The binding site on SKP1-like protein 1A from Phalaenopsis equestris poses a problem of mixed chemistry: a binder has to cover greasy helical surface while accommodating the charged and polar groups scattered around it.

Target sequence: MEVKMASYERRKVTLKSSDGEEFLVEEAVAMESRMICYMIWDGLAGDVIELPGVKGKFLSMIIDFCKKRVAWAAGGDGTLEGLKSDFVKVDLGTLIHLSAASFCLKTNDLVDLTSQTLANRIQGKTIEEICRALNPEE

Starting minibinder, 64 residues: NVKSKFTVEEKKQKIKDGIIAFLESFYGPLDSEENKYAKPPSVDVVAEALKEILIKIKKEDQAQ

In silico complex, binder last:
Amino acid sequence: MEVKMASYERRKVTLKSSDGEEFLVEEAVAMESRMICYMIWDGLAGDVIELPGVKGKFLSMIIDFCKKRVAWAAGGDGTLEGLKSDFVKVDLGTLIHLSAASFCLKTNDLVDLTSQTLANRIQGKTIEEICRALNPEE
Amino acid sequence: NVKSKFTVEEKKQKIKDGIIAFLESFYGPLDSEENKYAKPPSVDVVAEALKEILIKIKKEDQAQ
Repeated sequence: MEVKMASYERRKVTLKSSDGEEFLVEEAVAMESRMICYMIWDGLAGDVIELPGVKGKFLSMIIDFCKKRVAWAAGGDGTLEGLKSDFVKVDLGTLIHLSAASFCLKTNDLVDLTSQTLANRIQGKTIEEICRALNPEE
Repeated sequence: NVKSKFTVEEKKQKIKDGIIAFLESFYGPLDSEENKYAKPPSVDVVAEALKEILIKIKKEDQAQ
């Protein structure tokens, strides 16, 4: 009897960003978003799940994290803390957009991570420094 | 050293609460059966709200 573990097919979905970028991902990766999880569970998701409020730039970064988290949980290399640290190695403006996207997609782990990181980053800054980081020099 | 009214954990919770309140101003209670399928708002709109929430938190943190 032949074991066919390597031939096991995984369901995939296409996530479409607001600016038209498409990302083919395994369902397990997409279901890191509770919003998408509800859609799939309730039979409301088609083959393409449109995310009309999320630009591809930020969606790609969230998908990349979710892929790595799923791979790590399956016995992959590295640490969860390392994955989290890499995800938030971005400027404050990008971090704000990632946090906003995480709230919109209901990705609770990323909501917690980005909210924690934002809290840390404003802790040692003046209001002027924060405003400057949010509105780069003209 | 810099005087700070809130811990980092308190700031984190204020960020979360602020965004949830903002979203509920658009959709009503987020945990209701009517709203569980609500489409997400534009990330740009939420991002602008988050910027204002961060500034407000910082002003309160340093207010005396």

The starting design laid two helices and their connecting loop against this surface. All structures and binding effects here were computed, and would need confirming by experiment.

## Mutant 1

For I15V/Y37H/P40Q, we expected binding on par with the starting design's. Binder Val15 traded target Leu118 and Ala119 for Ser115. In the loop, His37 lost the tyrosine's hydrogen bond to target Asp42, and Gln40 left target Met35 and Cys104. These contacts seemed dispensable here, and the start remained the working design.

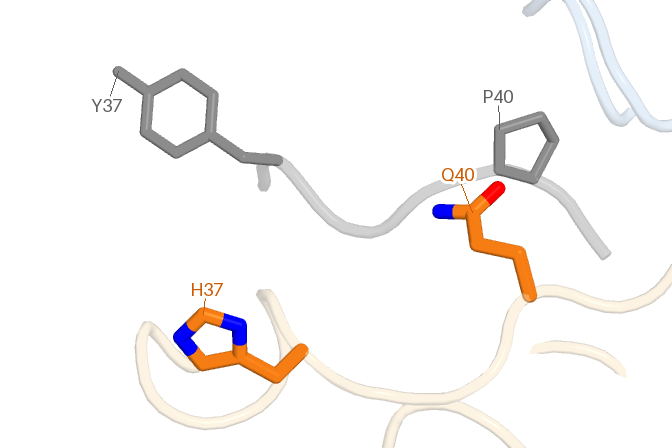
Y37H/P40Q, with the old binder overlaid on the new pose and no target residue near enough to draw; close-ups show old side chains gray, new ones orange and target residues blue. Only one of the repeated predictions is pictured each time, with dashes for its possible hydrogen bonds; the text follows the consensus of the predictions, so the two can differ.

## Mutant 2

Carrying S42L/L54H, the binder was probably far weaker than the working design. No reliable pose emerged. Binder Ser42 had only grazed the target, whereas Leu54, on the second helix, had rested against target Ile96, Leu118 and Ile122. Putting polar histidine among those aliphatic groups was the likelier cause, though neither edit was tested alone.

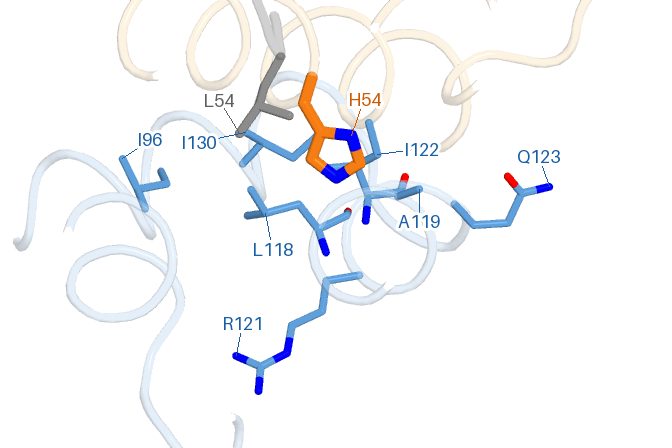
L54H overlaid on the earlier pose, near target Ile96, Leu118 and Ile122.

## Mutant 3

K12R/V43M was expected to leave affinity intact. The pose shifted, and binder Arg12 exchanged the lysine's salt bridge with target Asp112 for a hydrogen bond to target Asn120. Binder Met43 lost the backbone hydrogen bond to target Gly53 but reached target Lys55 and Phe58. The exchanges apparently balanced, and neither edit was kept.

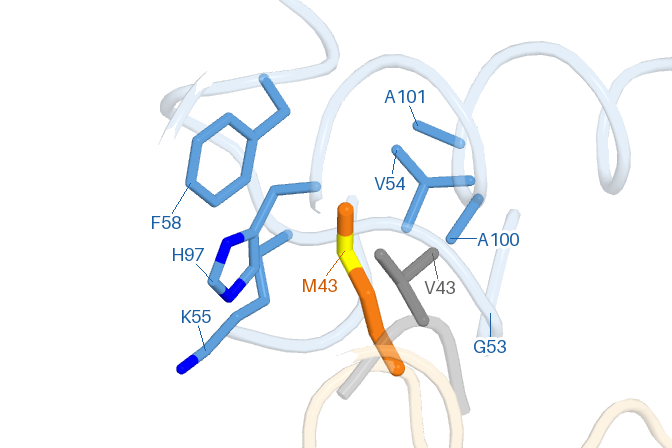
V43M among target Gly53, Val54, Lys55, Phe58 and His97.

## Mutant 4

For K11Q/K51P, predicted binding matched the working design's. Binder Gln11 preserved the hydrogen bond to target Gln123, which needed no charge. Binder Pro51 still touched target Ile96 and Leu134, although proline can strain a helix, and nearby Leu50 and Leu54 lost target Leu118. Both lysines stayed.

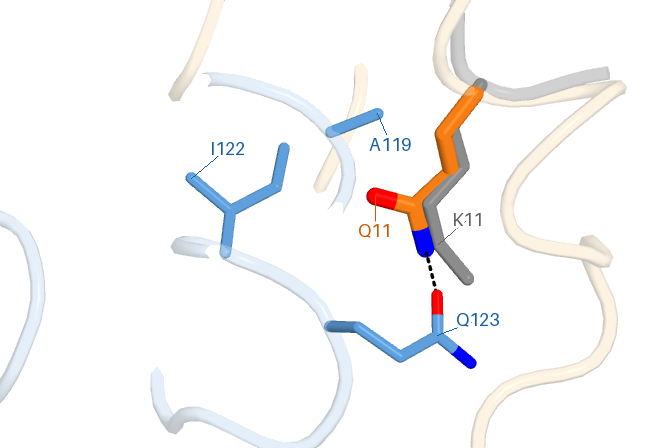
K11Q beside target Ala119, Ile122 and Gln123.

## Mutant 5

With K36H/A47S, the binder probably bound no differently, despite adopting another pose. Binder His36 in the loop only brushed the target, as the lysine had. Binder Ser47 left target His97 and grazed Cys131 and Leu134. The contacts did not explain the tie, and the edits were dropped.

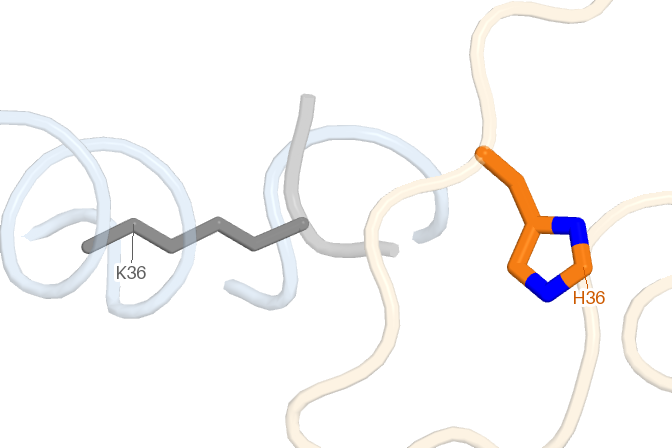
K36H, with the old binder overlaid on the new pose and no target residue within drawing range.

## Mutant 6

L50K/K51R was expected to lower affinity sharply. Binder Leu50 had covered target Ile96 and Leu118; the lysine reached only target Leu134, and binder Arg51 held no stable contact. The binder's links to target Gly53 and Lys55 also broke. The cost of bringing a charge into a nonpolar patch plausibly displaced the helix.

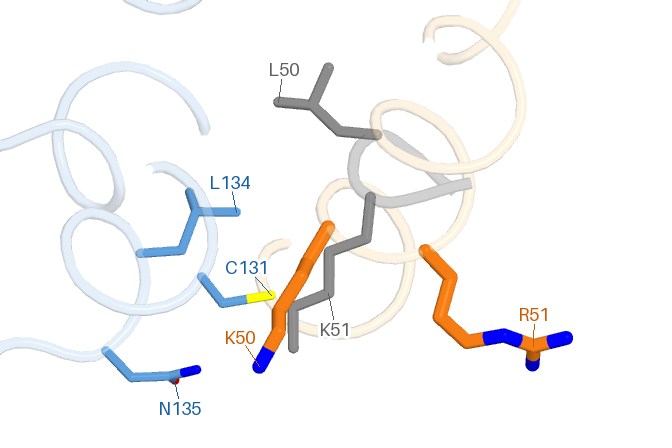
L50K/K51R near target Cys131, Leu134 and Asn135, with the old binder overlaid on the new pose.

## Mutant 7

For K11R/A47F/L50F, we expected weaker binding than the working design's. Binder Arg11 hydrogen-bonded to the backbone of target Ala119 instead of to Gln123. Binder Phe47 added target Ile96, and Phe50 spread onto target Ser99, Ala100 and Phe103, while binder Val8 and Lys51 lost contacts. Rigid rings may have propped the helices out of place despite touching more surface.

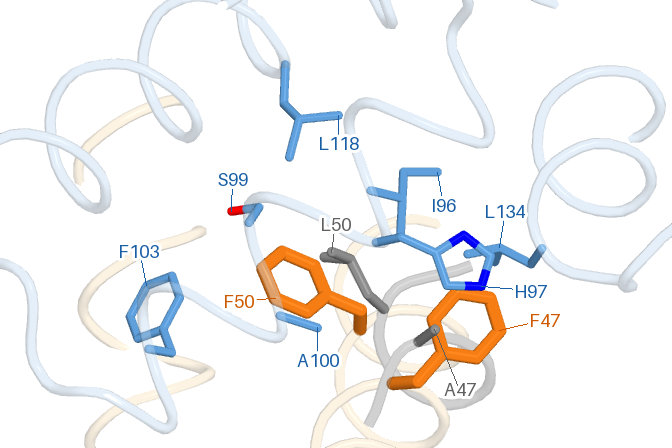
A47F/L50F against target Ile96, His97, Phe103 and Leu118.

## Mutant 8

Carrying V8I/K51R/K58Y, the binder was probably as strong as the working design, which stayed unchanged. Binder Ile8 kept the valine's partners, and Arg51 added a hydrogen bond to the backbone of target Leu134. Binder Tyr58 bonded to the target backbone at Lys125 and Ile127 instead of Ile122 and Lys125. Tolerance of Arg51 here pointed to L50K as mutant 6's main liability.

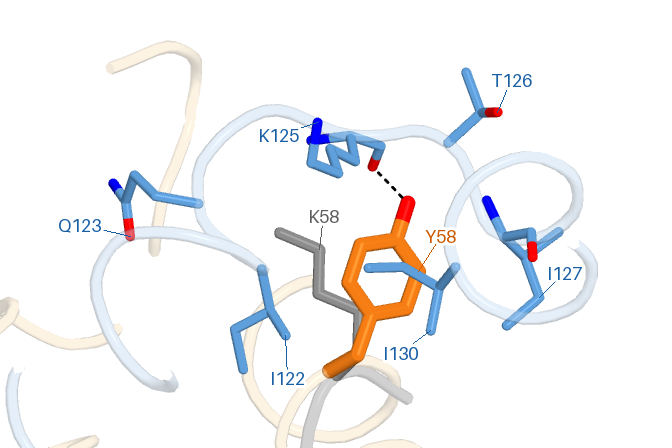
K58Y alongside target Lys125, Thr126, Ile127 and Ile130.

## Mutant 9

A38V/K58A was expected to raise affinity, and this mutant became the working design. Neither alanine nor valine at binder loop position 38 made lasting contact. Binder Ala58 gave up the lysine's backbone hydrogen bonds, but Gln62 now bonded to the backbone of target Lys125, and binder Leu54 and Ile55 reached target Leu134. A smaller side chain may have let the helix end settle, though the valine's share was unknown.

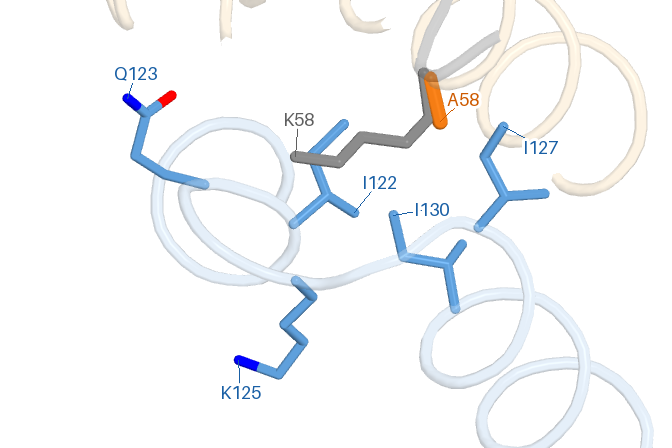
K58A near target Ile122, Lys125, Ile127 and Ile130.

## Mutant 10

For K12S/L30E/P41E, we expected stronger binding than the working design's, and all three edits were carried forward. Binder Ser12 gave up the salt bridge to target Asp112 and hydrogen-bonded to the backbone of target Gln116. Binder Glu41 lost the proline's contact with target Cys104.

In the loop, Glu30 replaced a barely engaged leucine and formed a salt bridge with target Arg34, while binder Asn35 gained hydrogen bonds to target Lys106. This polar anchoring may have outweighed the losses and binder Glu33's approach to like-charged target Asp42, but no edit was isolated.

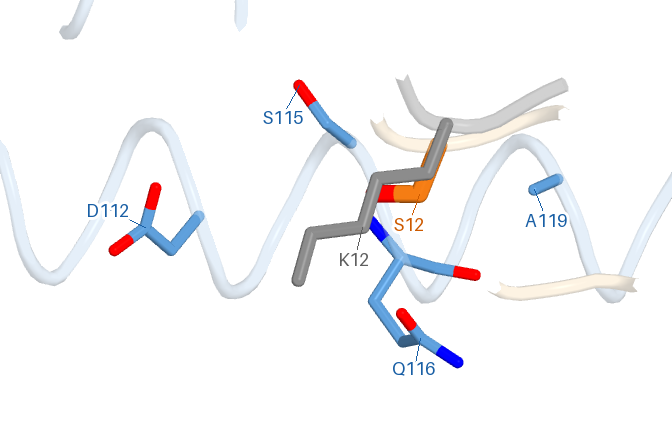
K12S near target Asp112, Ser115, Gln116 and Ala119.

## Mutant 11

Carrying F6L/L50D/I55V, the binder was probably far weaker than the new working design. The pose shifted. Binder position 6 had hardly been engaged, but Asp50 lost target Ser99 and Leu118, and the shorter Val55 lost its grip on target Cys131 and Leu134. Alongside mutant 6, this suggested that position 50 suited neither sign of charge.

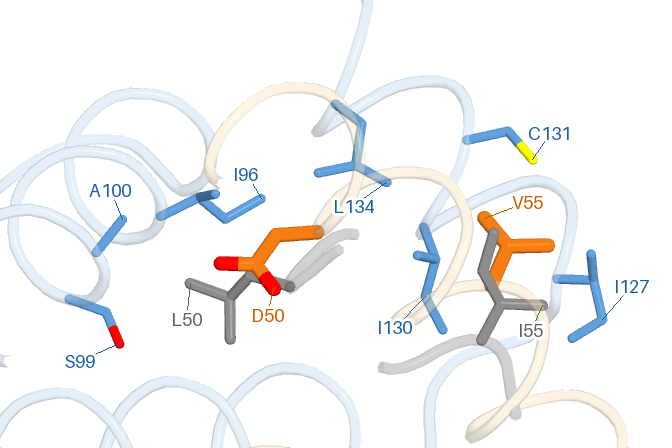
L50D/I55V near target Ile96, Ser99, Cys131 and Leu134.

## Mutant 12

V8Q/I15L/V38Y was expected to reduce affinity greatly. Binder Val38 had by now settled against target Met35, Pro52 and Cys104; tyrosine held none of them, perhaps being too bulky. On the first helix, Gln8 barely reached target Gln123, and Leu15 exchanged target Ser115 and Leu118 for Ile122. The pose moved, and the blame could not be divided.

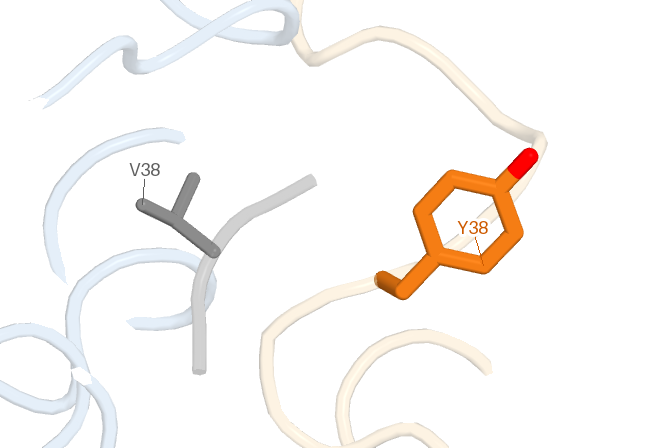
V38Y, with the old binder overlaid on the new pose and no target residue close enough to show.

## Mutant 13

For K36R/S42Q/D44R, predicted binding was level with the working design's, so nothing was kept. Binder Arg36 preserved the lysine's contact with target Tyr38 and salt bridge with target Asp42. Binder Gln42 leaned on target Cys104, while Arg44 found no steady partner. Reversing a charge that scarcely met the target apparently mattered little.

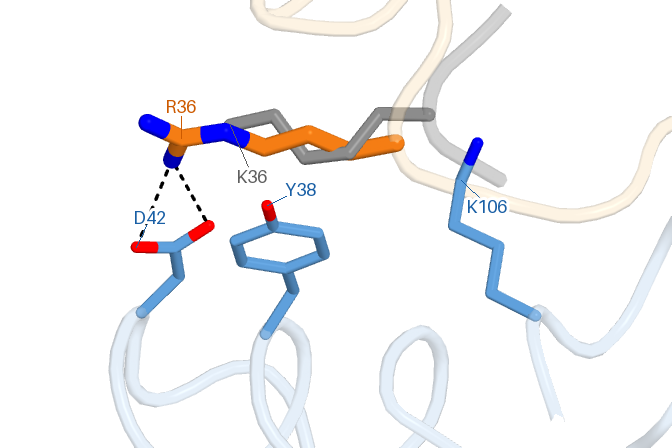
K36R with target Tyr38, Asp42 and Lys106.

## Mutant 14

With I19S/V46L/L50M, the binder probably bound equally well, and the working design stood. Binder Ser19 still touched target Phe103. Binder Leu46 moved from target Cys104 to Phe103, and Met50 traded target Ile96 and Leu118 for Ala100 and Phe103. Being flexible and uncharged, methionine may have fitted where lysine, aspartate and phenylalanine had not.

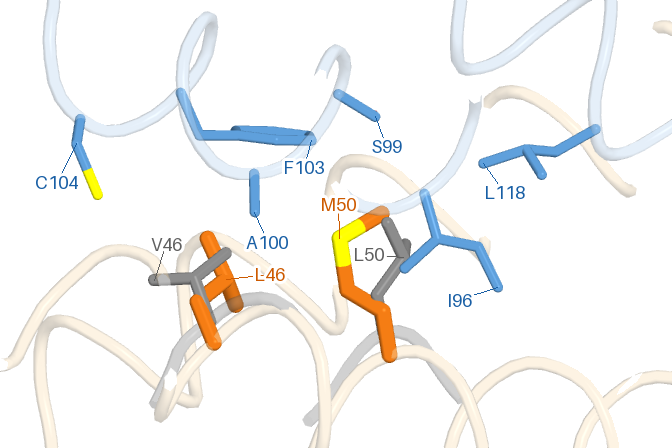
V46L/L50M near target Ser99, Ala100 and Phe103.

## Mutant 15

K36W/Y37V/V46W was expected to lower affinity. Binder Trp36 forfeited the salt bridge to target Asp42, and Val37 lost the hydrogen bond to it, along with the tyrosine's packing against target Tyr38, Met39 and Leu44. Binder Trp46 added target Phe103, but Ile20 lost it. Releasing both neighboring loop anchors together was a plausible cause.

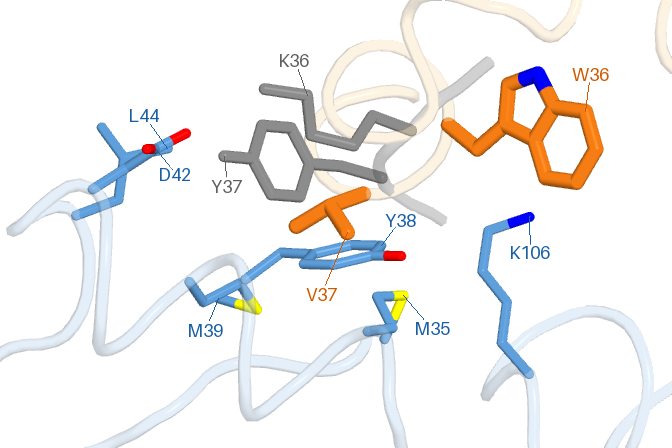
K36W/Y37V near target Tyr38, Met39, Asp42 and Leu44.

## Mutant 16

For E9Q/I55K, we expected binding comparable to the working design's, and kept neither edit. Binder position 9 remained marginal beside target Gln116. Binder Lys55 retained the isoleucine's contacts with target Cys131 and Leu134, presumably using its methylene chain while leaving the charge in water.

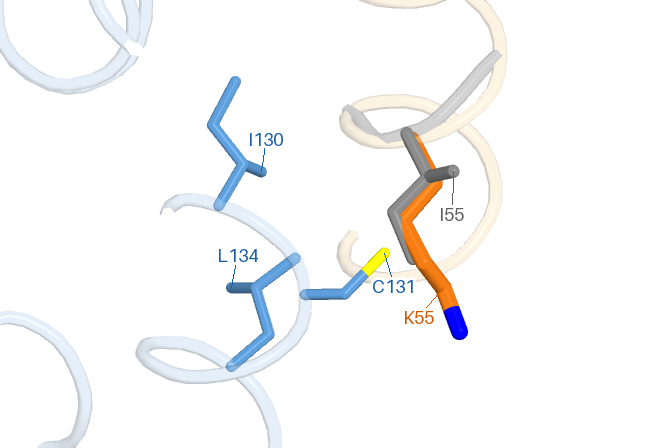
I55K against target Ile130, Cys131 and Leu134.

## Mutant 17

Carrying K16R/N35Q, the binder was probably no stronger or weaker, and the edits were dropped. Binder Arg16 maintained the salt bridge to target Asp112, so either cation seemed adequate. Binder Gln35 kept the backbone hydrogen bond to target Lys106 while losing the asparagine's additional bond.

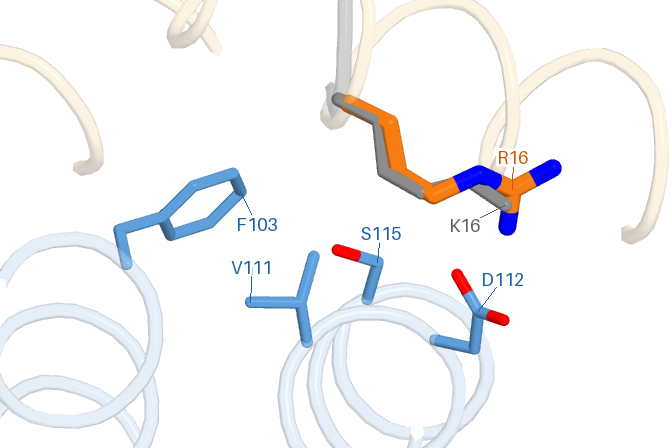
K16R with target Phe103, Val111, Asp112 and Ser115.

## Mutant 18

V2Q/V8F/Y37F was expected to leave affinity unchanged, and was not adopted. Binder Gln2 let go of the target's Gly124–Thr126 loop, and Phe8 exchanged target Gln123 for Gln116. Binder Phe37 lost the hydrogen bond to target Asp42 but still lay against target Tyr38, Met39 and Leu44, suggesting that the hydroxyl was optional.

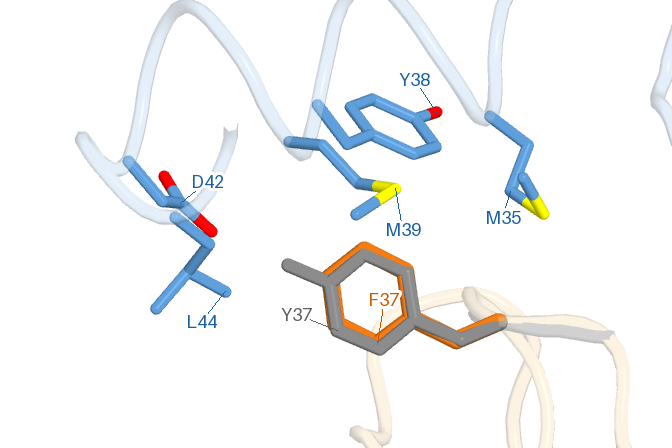
Y37F among target Tyr38, Met39, Asp42 and Leu44.

## Mutant 19

For V38L/K59E, we expected binding similar to the working design's, and neither edit was retained. Binder Leu38 kept the valine's partners and added target Leu51, so the spot appeared to accept a slightly larger aliphatic group. Binder Glu59 touched target Ile127 just as lysine had, a contact seemingly indifferent to charge.

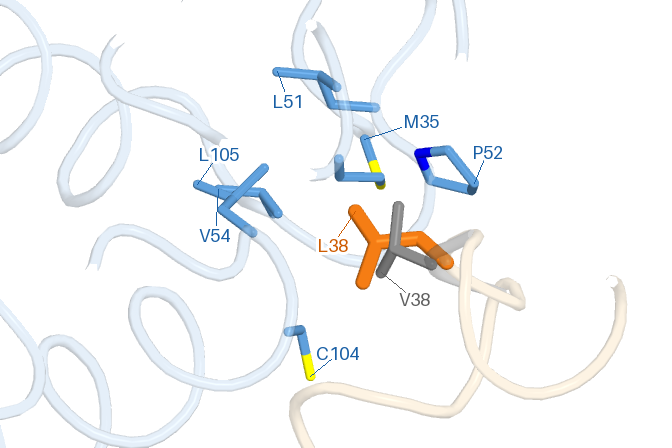
V38L among target Met35, Leu51, Pro52 and Cys104.

## What the predictions favored

The best design overall was mutant 10, carrying K12S/L30E/A38V/P41E/K58A, with a confidently modelled interface and stronger predicted binding than the start.

Final sequence: NVKSKFTVEEKSQKIKDGIIAFLESFYGPEDSEENKYVKPESVDVVAEALKEILIKIAKEDQAQ

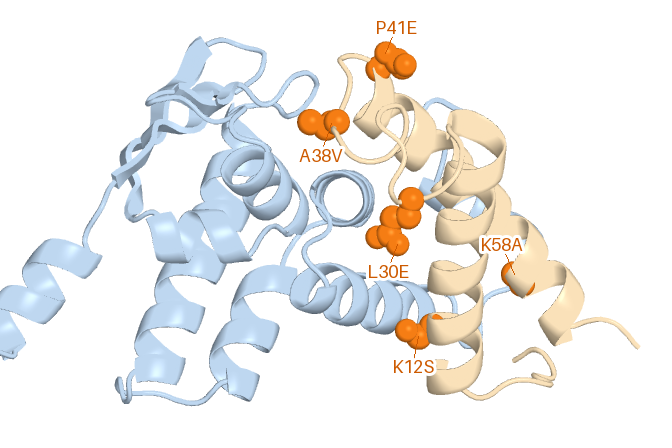
The final complex, with target pale blue, binder pale orange and side chains changed from the start as orange spheres.

The predictions favored a nonpolar face on the binder's second helix: leucine or methionine at 50, leucine at 54 against target Leu118, Ile122 and Leu134, and moderate aliphatic groups at 43 and 46 near target Ala100. Position 55 accepted isoleucine or lysine, and alanine at 58 accompanied a gain. On the first helix, they supported Ile15 near target Leu118 and a cation at 16 facing target Asp112.

In the binder's loop, the favored arrangement placed glutamate at 30 opposite target Arg34, an amide at 35 beside target Lys106 and a cation at 36 by target Asp42, followed by an aromatic ring at 37 and valine or leucine at 38.

The choices to avoid, each inferred from combined edits, were charge at binder position 50, histidine at 54, paired rings at 47 and 50, tyrosine at 38, and losing the anchors at 36 and 37 together.